# Reshaping a nanobody against an FtsK gamma domain protein

The surface we are covering is mostly one helix, with polar and greasy side chains mixed together, plus a few neighbouring residues and the chain's tail. It belongs to our target, an FtsK gamma domain-containing protein from Anaerolineae, and our binder is a nanobody. All structures and binding effects here are model predictions, and experiments might disagree.

Target sequence: MNSTTNFEVTQDVRQKVIKFVIQNGFITNRQCRLLLGIGYGQAIALFRKLVESGELIREGKTSSVRYRLPIK

Starting nanobody: QVQLVESGGGLVQAGGSLRLSCAASRRLSNVILLAWFRQAPGKEREFVAKIEDSDGSTTYGDSVKGRFTISRDKGKNTVYLQMDSLKPEDTAVYYCAALLKDSYSPSGRVNVYWGQGTQVTVSS

The predicted pose of the binder on its target:
């Protein structure tokens, strides 16, 4: 399966990530790759969409980047 | 536009019990899960419990397992947190949260809504 061309940010994918963040407090790129079985670039693209939509907020710089739930 | 309002907080001695309630301003549709969080002064907001809409399954944070119970009443749009065997470490502002899916959005996004919080103080 070609992971790059077949990966879509579906509502089920969004829910899986957000539920992880609810329970864990945050999610990193590595955790996202392990959670979804996707590549680094796919996780970056996913996080970009979730931040753009307001579903997550990005914290930290470079190697310390984490994504959390928005707090009002 | 959804507003969540927590109630039932207060002052209680260690070993005591409290029951928190969270009521939504309107009937919630497309619920994925309901949850409780808490935040003690100087700490990050921490997961306490969640209940899945699909099958009613519950999950608890390690520090509250066996002492707290989450439940809901779908007919009244209310979620509860029964807190037993309270400890001073449970002192925090408790927040209700709802995760809703937007089934009609082109983006397919999910939304988290937060309550304003209710203070729980457990004295030793």
């Amino acid at each position: 399966m070609n992971s790059t061309t077949n990966f879509e940010v579906t509502q089920d994918v969004r829910q899986k990530v957000i539920k992880f963040v609810i329970q864990n407090g945050f999610i990193t790129n590595r955790q996202c790759r392990l959670l979804l079985g996707i590549g680094y670039g796919q996780a970056i693209a996913l996080f970009r969409k979730l931040v753009e939509s307001g579903e997550l907020i990005r914290e930290g710089k470079t190697s310390s980047v984490r994504y959390r739930l928005p707090i009002k | 536009q959804v507003q969540l309002v927590e109630s039932g907080g207060g002052l209680v001695q260690a070993g005591g019990s409290l029951r928190l309630s969270c009521a939504a301003s309107r009937r919630l549709s497309n619920v994925i899960l309901l949850a409780w969080f808490r935040q003690a002064p100087g700490k990050e907001r921490e997961f306490v419990a969640k209940i899945e809409d699909s099958d009613g399954s519950t999950t608890y944070g390690d520090s509250v397992k066996g002492r707290f119970t989450i439940s809901r009443d779908k007919g009244k749009n209310t979620v509860y947190l029964q807190m037993d065997s309270l400890k001073p470490e449970d002192t925090a502002v408790y927040y209700c949260a709802a995760l809703l899916k937007d089934s009609y959005s082109p983006s397919g996004r999910v939304n988290v809504y937060w309550g304003q919080g209710t203070q729980v103080t457990v004295s030793s």

Numbering runs sequentially along each chain, with no antibody scheme. The target's helix presents Gln11, Arg14, Gln15, Ile18, Lys19, Ile22 and Gln23. Ser53 and Glu55 lie alongside, and Arg68 leads into the tail at Leu69, Pro70 and Ile71.

Each candidate carries replacements in the nanobody and is compared with the reference, our best design up to that point.

## Leu33 to Asp and Val110 to Asp

Leu33, in CDR1, rests against the target's Lys19 and Ile22. Val110, in CDR3, covers the target's Ile18 and Glu55, and its backbone hydrogen-bonds to Glu55. With aspartate at both, predicted binding is greatly reduced. No reliable pose emerges. Burying charge against greasy side chains is probably costly, though either replacement could be responsible.

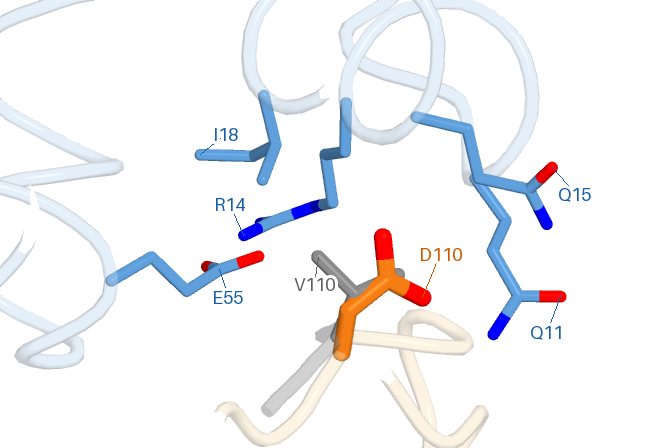
Val110 to Asp laid onto the earlier pose near target Ile18 and Glu55, with the old side chain gray, the new one orange and target residues blue. Only one of the repeated predictions is pictured each time, with dashes for its possible hydrogen bonds; a bond that most other predictions lack is treated as absent in the text.

## Leu99 to Trp

Leu99, in CDR3, sits on the target's Ile18 and Ile22. Tryptophan here leaves predicted binding sharply reduced, with no convincing placement of the nanobody. The double ring may simply be too large for this spot.

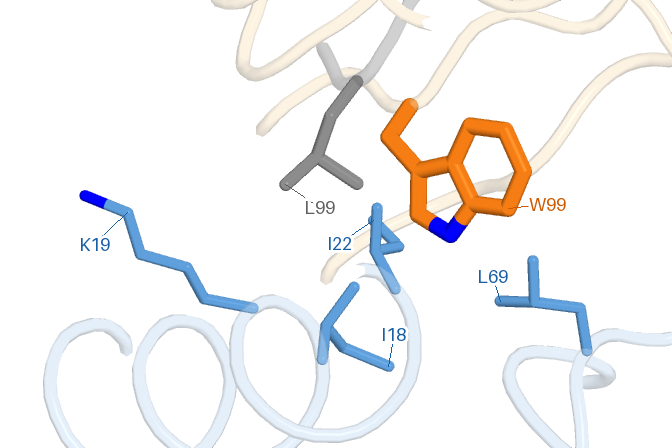
Leu99 to Trp with target Ile18, Lys19, Ile22 and Leu69.

## Glu52 to Tyr

Glu52, in CDR2, forms a salt bridge with the target's Lys19. Put in tyrosine, and predicted binding is greatly reduced. The pose becomes uncertain, plausibly because a bulky neutral ring cannot supply the lysine's countercharge.

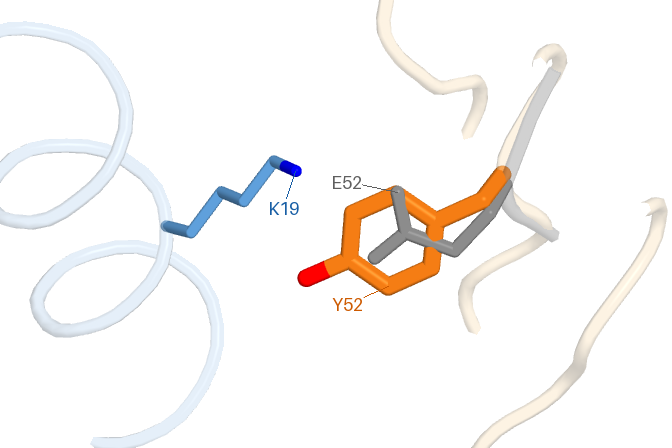
Glu52 to Tyr laid onto the earlier pose, with target Lys19.

## Val112 to Ala

Val112, in CDR3, only grazes the target's Leu69. With alanine, predicted binding is severely reduced and no dependable pose remains. So light a contact hardly explains this; perhaps valine also supports the loop's shape.

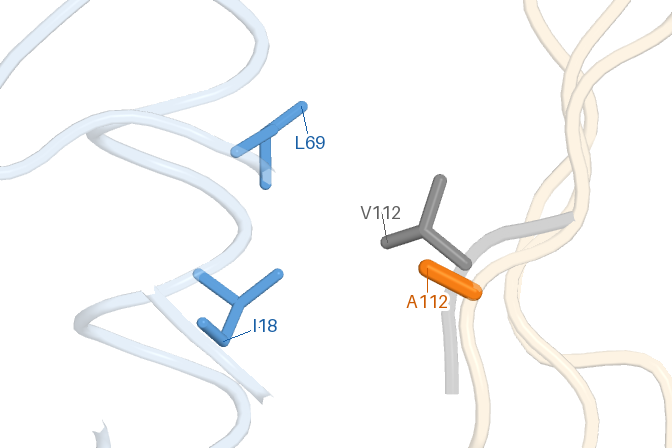
Val112 to Ala laid onto the earlier pose, with target Ile18 and Leu69.

## Ile32 to Asp and Arg109 to Trp

Ile32, in CDR1, leans on the target's Gln15. Arg109, in CDR3, lies against the target's Ser53 and Glu55, hydrogen-bonding to the Ser53 backbone. Predicted binding is greatly reduced for this pair. Without a trustworthy pose, we cannot separate the effects of new charge and new bulk.

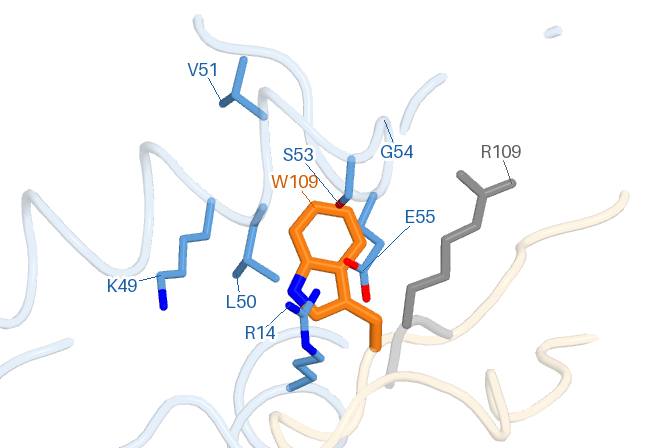
Arg109 to Trp laid onto the earlier pose, with target Arg14, Ser53 and Glu55.

## Thr59 to Asp and Arg109 to Lys

Thr59, in CDR2, just brushes the target's Gln23, while Arg109 meets the target's Ser53 and Glu55. This time predicted binding is improved, and the candidate becomes the reference. Asp59 hydrogen-bonds to Gln23, and Lys109 keeps arginine's contacts and positive charge. The added bond is a plausible cause, but neither replacement is tested alone.

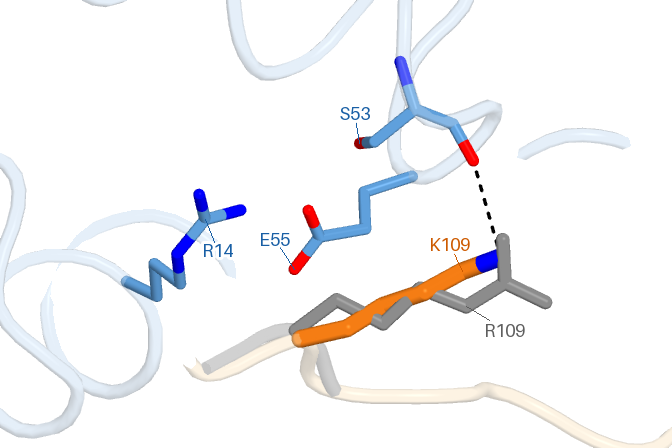
Arg109 to Lys with target Arg14, Ser53 and Glu55.

## Ser107 to Ile and Lys109 to Trp

Ser107, in CDR3, makes a backbone hydrogen bond to the target's Arg14, and Lys109 bonds to the backbone of the target's Ser53. Together these replacements leave predicted binding greatly reduced, with no settled pose. Tryptophan at 109 is a suspect again, although it has had company both times.

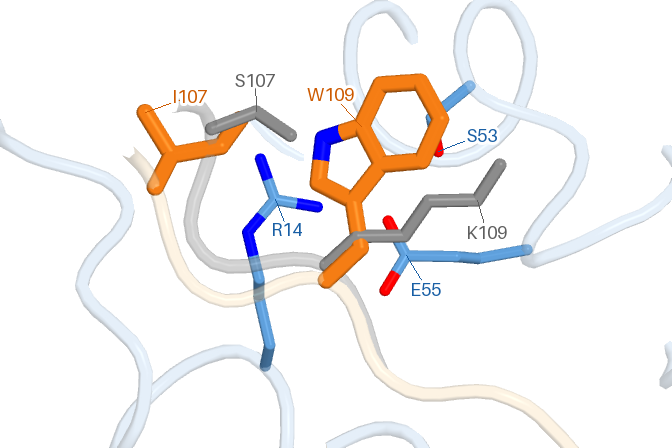
Lys109 to Trp and Ser107 to Ile with target Arg14, Ser53 and Glu55.

## Ile32 to Asp and Ser107 to Asn

Ile32 contacts the target's Gln15, and Ser107 holds the target's Arg14. Predicted binding is reduced. Asp32 gains a salt bridge to the target's Lys19, but Asn107 scarcely reaches Arg14. The binder's Leu99, Lys101 and Trp114 also lose contacts, and its Glu44 nears the target's like-charged Glu59. These costs may outweigh the new bridge.

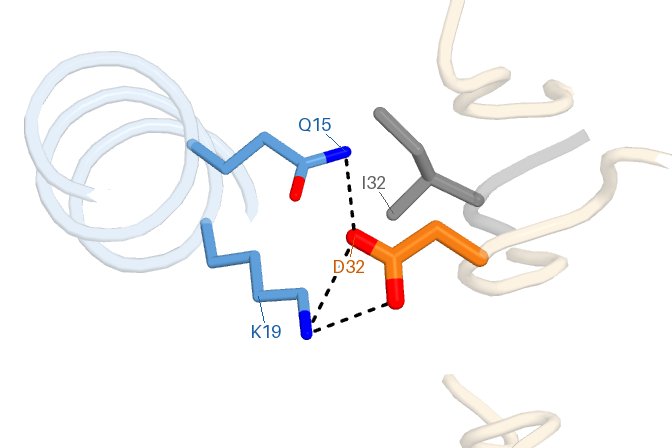
Ile32 to Asp with target Gln15 and Lys19.

## Val110 to Arg

In this reference, Val110 hydrogen-bonds through its backbone to the target's Glu55. Arginine leaves predicted binding sharply reduced, and the nanobody finds no reliable position. Despite the nearby glutamate, a long charged side chain may fit poorly beside the target's Arg14.

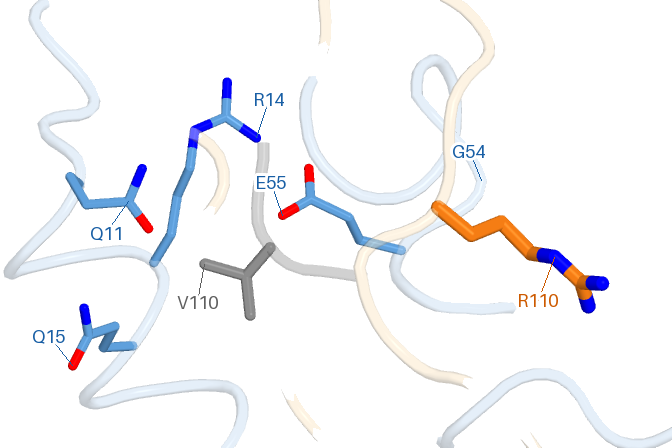
Val110 to Arg laid onto the earlier pose, with target Arg14, Gln15 and Glu55.

## Val112 to Ile

We return to Val112 and its faint contact with the target's Leu69. Predicted binding is improved, so Ile112 joins the reference. It now nestles against the target's Leu69 and Pro70. The extra carbon likely fills a gap while keeping valine's branched shape, and this replacement earns the credit alone.

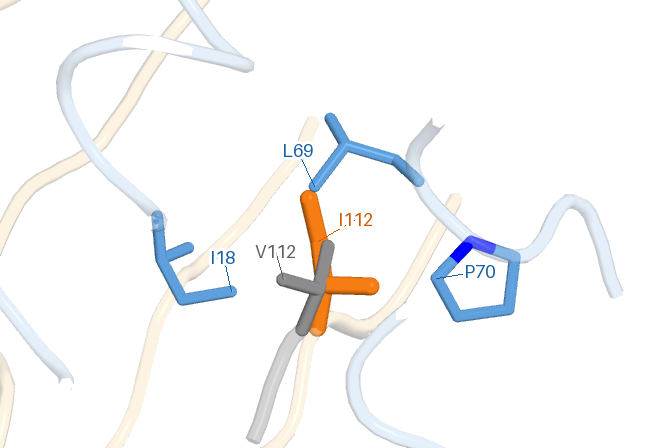
Val112 to Ile with target Ile18, Leu69 and Pro70.

## Asp59 to Gly and Ile112 to Met

Asp59 bonds to the target's Gln23, and Ile112 covers the target's Leu69 and Pro70. With both replaced, predicted binding is reduced. Gly59 has no lasting contact, Met112 meets the target's Ile22 instead, and the binder's Trp114 loses its hydrogen bond to Pro70. The binder's Lys50 picks up Gln23, but apparently that does not make up for the losses.

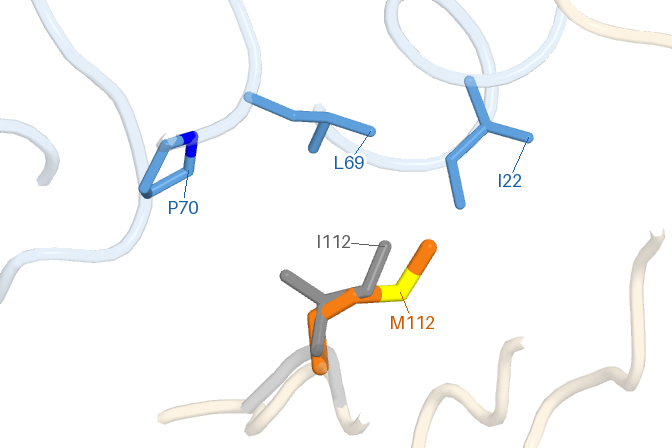
Ile112 to Met with target Ile22, Leu69 and Pro70.

## Ser107 to Gly and Gly108 to Asn

Ser107 now bonds to the target's Arg14 through both backbone and side chain, while Gly108, also in CDR3, skims the target's Gln11 and Arg14. Here predicted binding is reduced. Asn108 engages Gln11, but Gly107 keeps only the backbone bond, and the binder's Glu44 loses a salt bridge to the target's Arg66. Moving the glycine may also alter the loop's preferred turn.

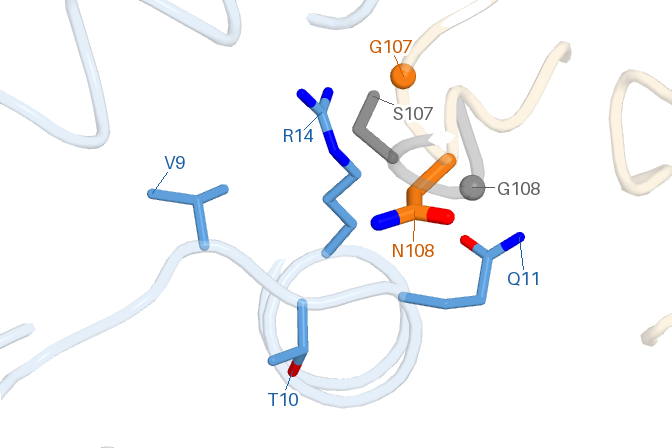
Ser107 to Gly and Gly108 to Asn with target Gln11 and Arg14.

## Ile32 to Asn and Val110 to His

Ile32 rests on the target's Gln15, and Val110 on the target's Ile18 and Glu55. Predicted binding is greatly reduced, and the pose shifts. Asn32 hydrogen-bonds to the target's Gln15 and Lys19, but His110 only brushes the target's Ser53 and Gly54. The backbone bonds to Glu55 and Arg14 disappear, suggesting a dislodged CDR3.

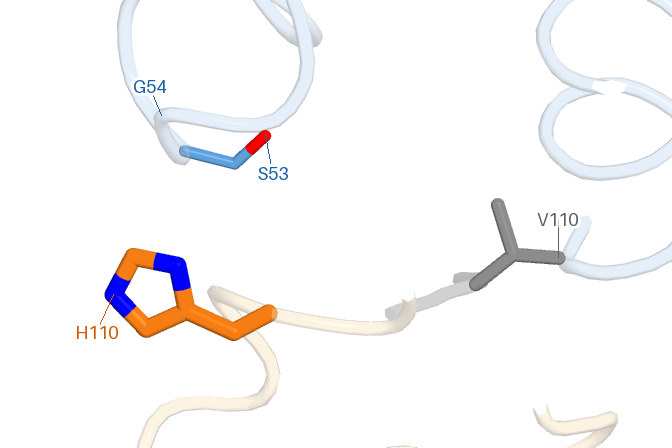
Val110 to His with target Ser53 and Gly54, the old binder laid onto the new pose.

## Ile32 to Phe

Now Ile32, against the target's Gln15, changes alone. With phenylalanine, predicted binding is severely reduced and no credible pose appears. A rigid ring may crowd this polar stretch of helix.

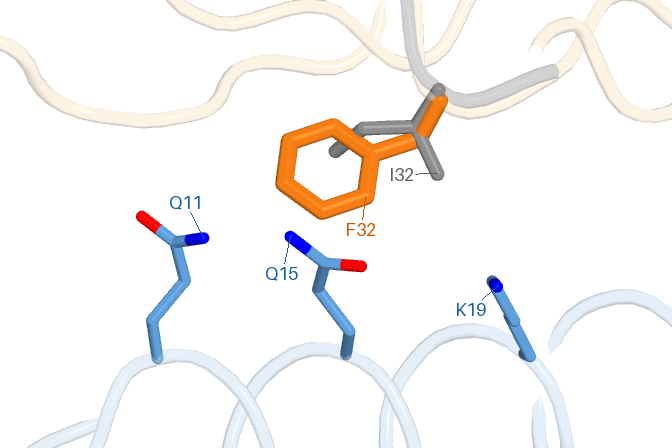
Ile32 to Phe laid onto the earlier pose, with target Gln11, Gln15 and Lys19.

## Ile32 to Thr

The same Gln15 contact is at stake with a smaller, polar side chain. Predicted binding is greatly reduced. Thr32 still rests on Gln15, and CDR3 contacts reshuffle, with the binder's Ile112 leaving the target's Pro70 for Ile18. The contacts do not account for so large an effect.

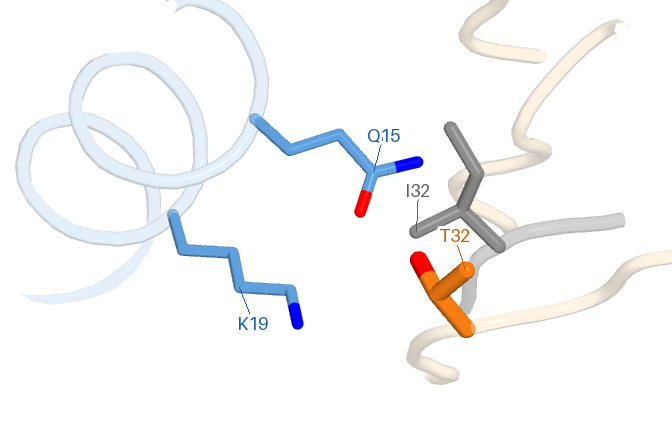
Ile32 to Thr with target Gln15 and Lys19.

## Ile32 to Ser and Lys101 to Leu

Ile32 touches the target's Gln15, and Lys101, in CDR3, lies along the target's Gln11. Predicted binding is improved, and both replacements enter the reference. Ser32 hydrogen-bonds to the target's Gln15 and Lys19, while Leu101 spans Gln11 and Gln15. The binder's Lys50 also bonds to the target's Gln23. Leucine may take over the packing that isoleucine supplied, but we cannot divide the credit.

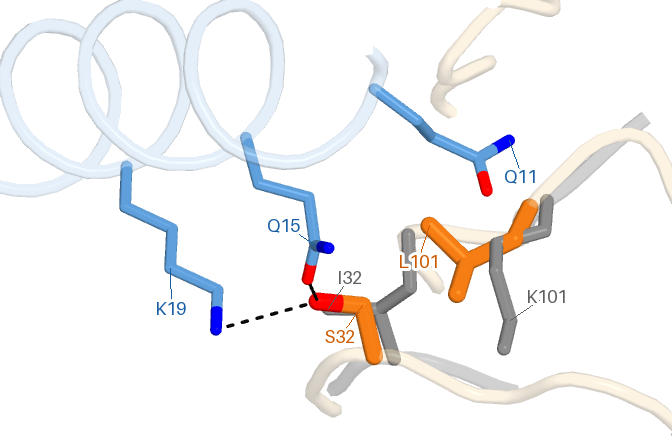
Ile32 to Ser and Lys101 to Leu with target Gln11, Gln15 and Lys19.

## Ser32 to Ile and Val110 to Leu

Ser32 bonds to the target's Gln15 and Lys19. Val110 now sits against the target's Arg14, Gln15 and Ile18. Predicted binding is essentially unchanged, so the reference stays. Ile32 trades hydrogen bonds for packing on Gln15, and Leu110 preserves valine's contacts. Serine therefore seems dispensable, at least alongside Leu101 and Leu110.

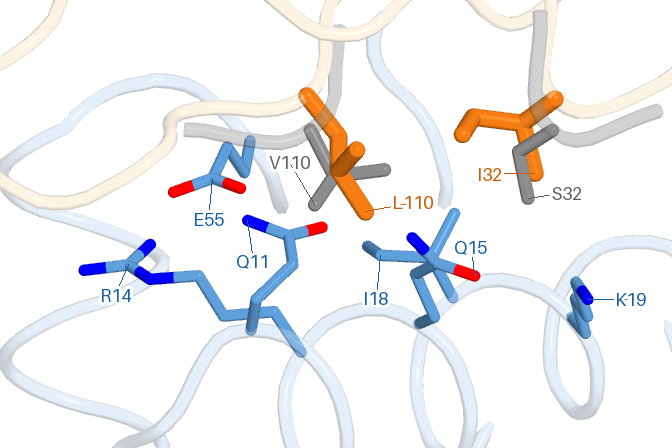
Val110 to Leu and Ser32 to Ile with target Arg14, Gln15, Ile18 and Lys19.

## Ser107 to Tyr and Lys109 to Tyr

Ser107 holds the target's Arg14, and Lys109 contacts the target's Gln11, Ser53 and Glu55. With tyrosine at both, predicted binding is about the same, and we keep the reference. Tyr107 reaches the target's Glu8 and Thr10, while Tyr109 lies against Arg14, Ser53 and Glu55. New contacts seem to offset lost hydrogen bonds, so rings can be accommodated here.

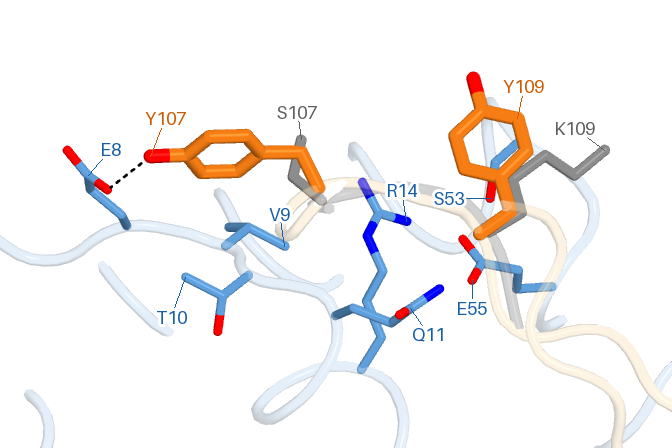
Lys109 to Tyr and Ser107 to Tyr with target Glu8, Thr10, Arg14, Ser53 and Glu55.

## Ser32, Asp59, Leu101, Lys109 and Ile112 together

The best design carries these replacements. Its predicted binding is greatly improved over the start, and its interface is modelled with confidence.

Final nanobody: QVQLVESGGGLVQAGGSLRLSCAASRRLSNVSLLAWFRQAPGKEREFVAKIEDSDGSTDYGDSVKGRFTISRDKGKNTVYLQMDSLKPEDTAVYYCAALLLDSYSPSGKVNIYWGQGTQVTVSS

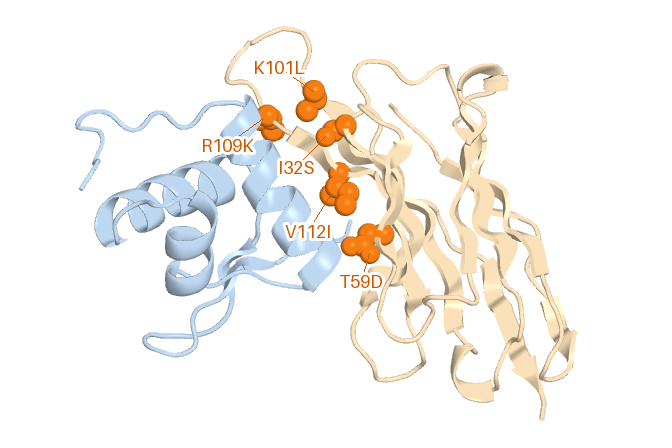
The final complex, with the target pale blue, the binder pale orange and side chains that differ from the start as orange spheres.

So what does this target want? The predictions favor medium-sized greasy side chains over its Ile18 and Ile22, supplied by the binder's Leu33, Leu99 and Val110, with leucine apparently tolerated at 110. Along the target's tail they favor Ile112, beside the framework's Trp114. Framework residues Phe37 and Phe47 also cover the target's Ile22, and Glu44 pairs with its Arg68, though these go untested.

Around that core, they favor polar partners: the binder's Glu52 for the target's Lys19, and Asp59 for Gln23. They also favor a CDR3 that keeps its backbone bonds to the target's Gln11, Arg14 and Glu55. Ser32 with Leu101, and Lys109 with Asp59, are supported only as pairs.

The predictions argue against tryptophan at binder position 99, tyrosine at 52, alanine at 112, charge at 110, and phenylalanine or threonine at 32. Above all, they favor preserving the existing fit, since a new hydrogen bond or salt bridge can still accompany reduced predicted binding when other contacts give way.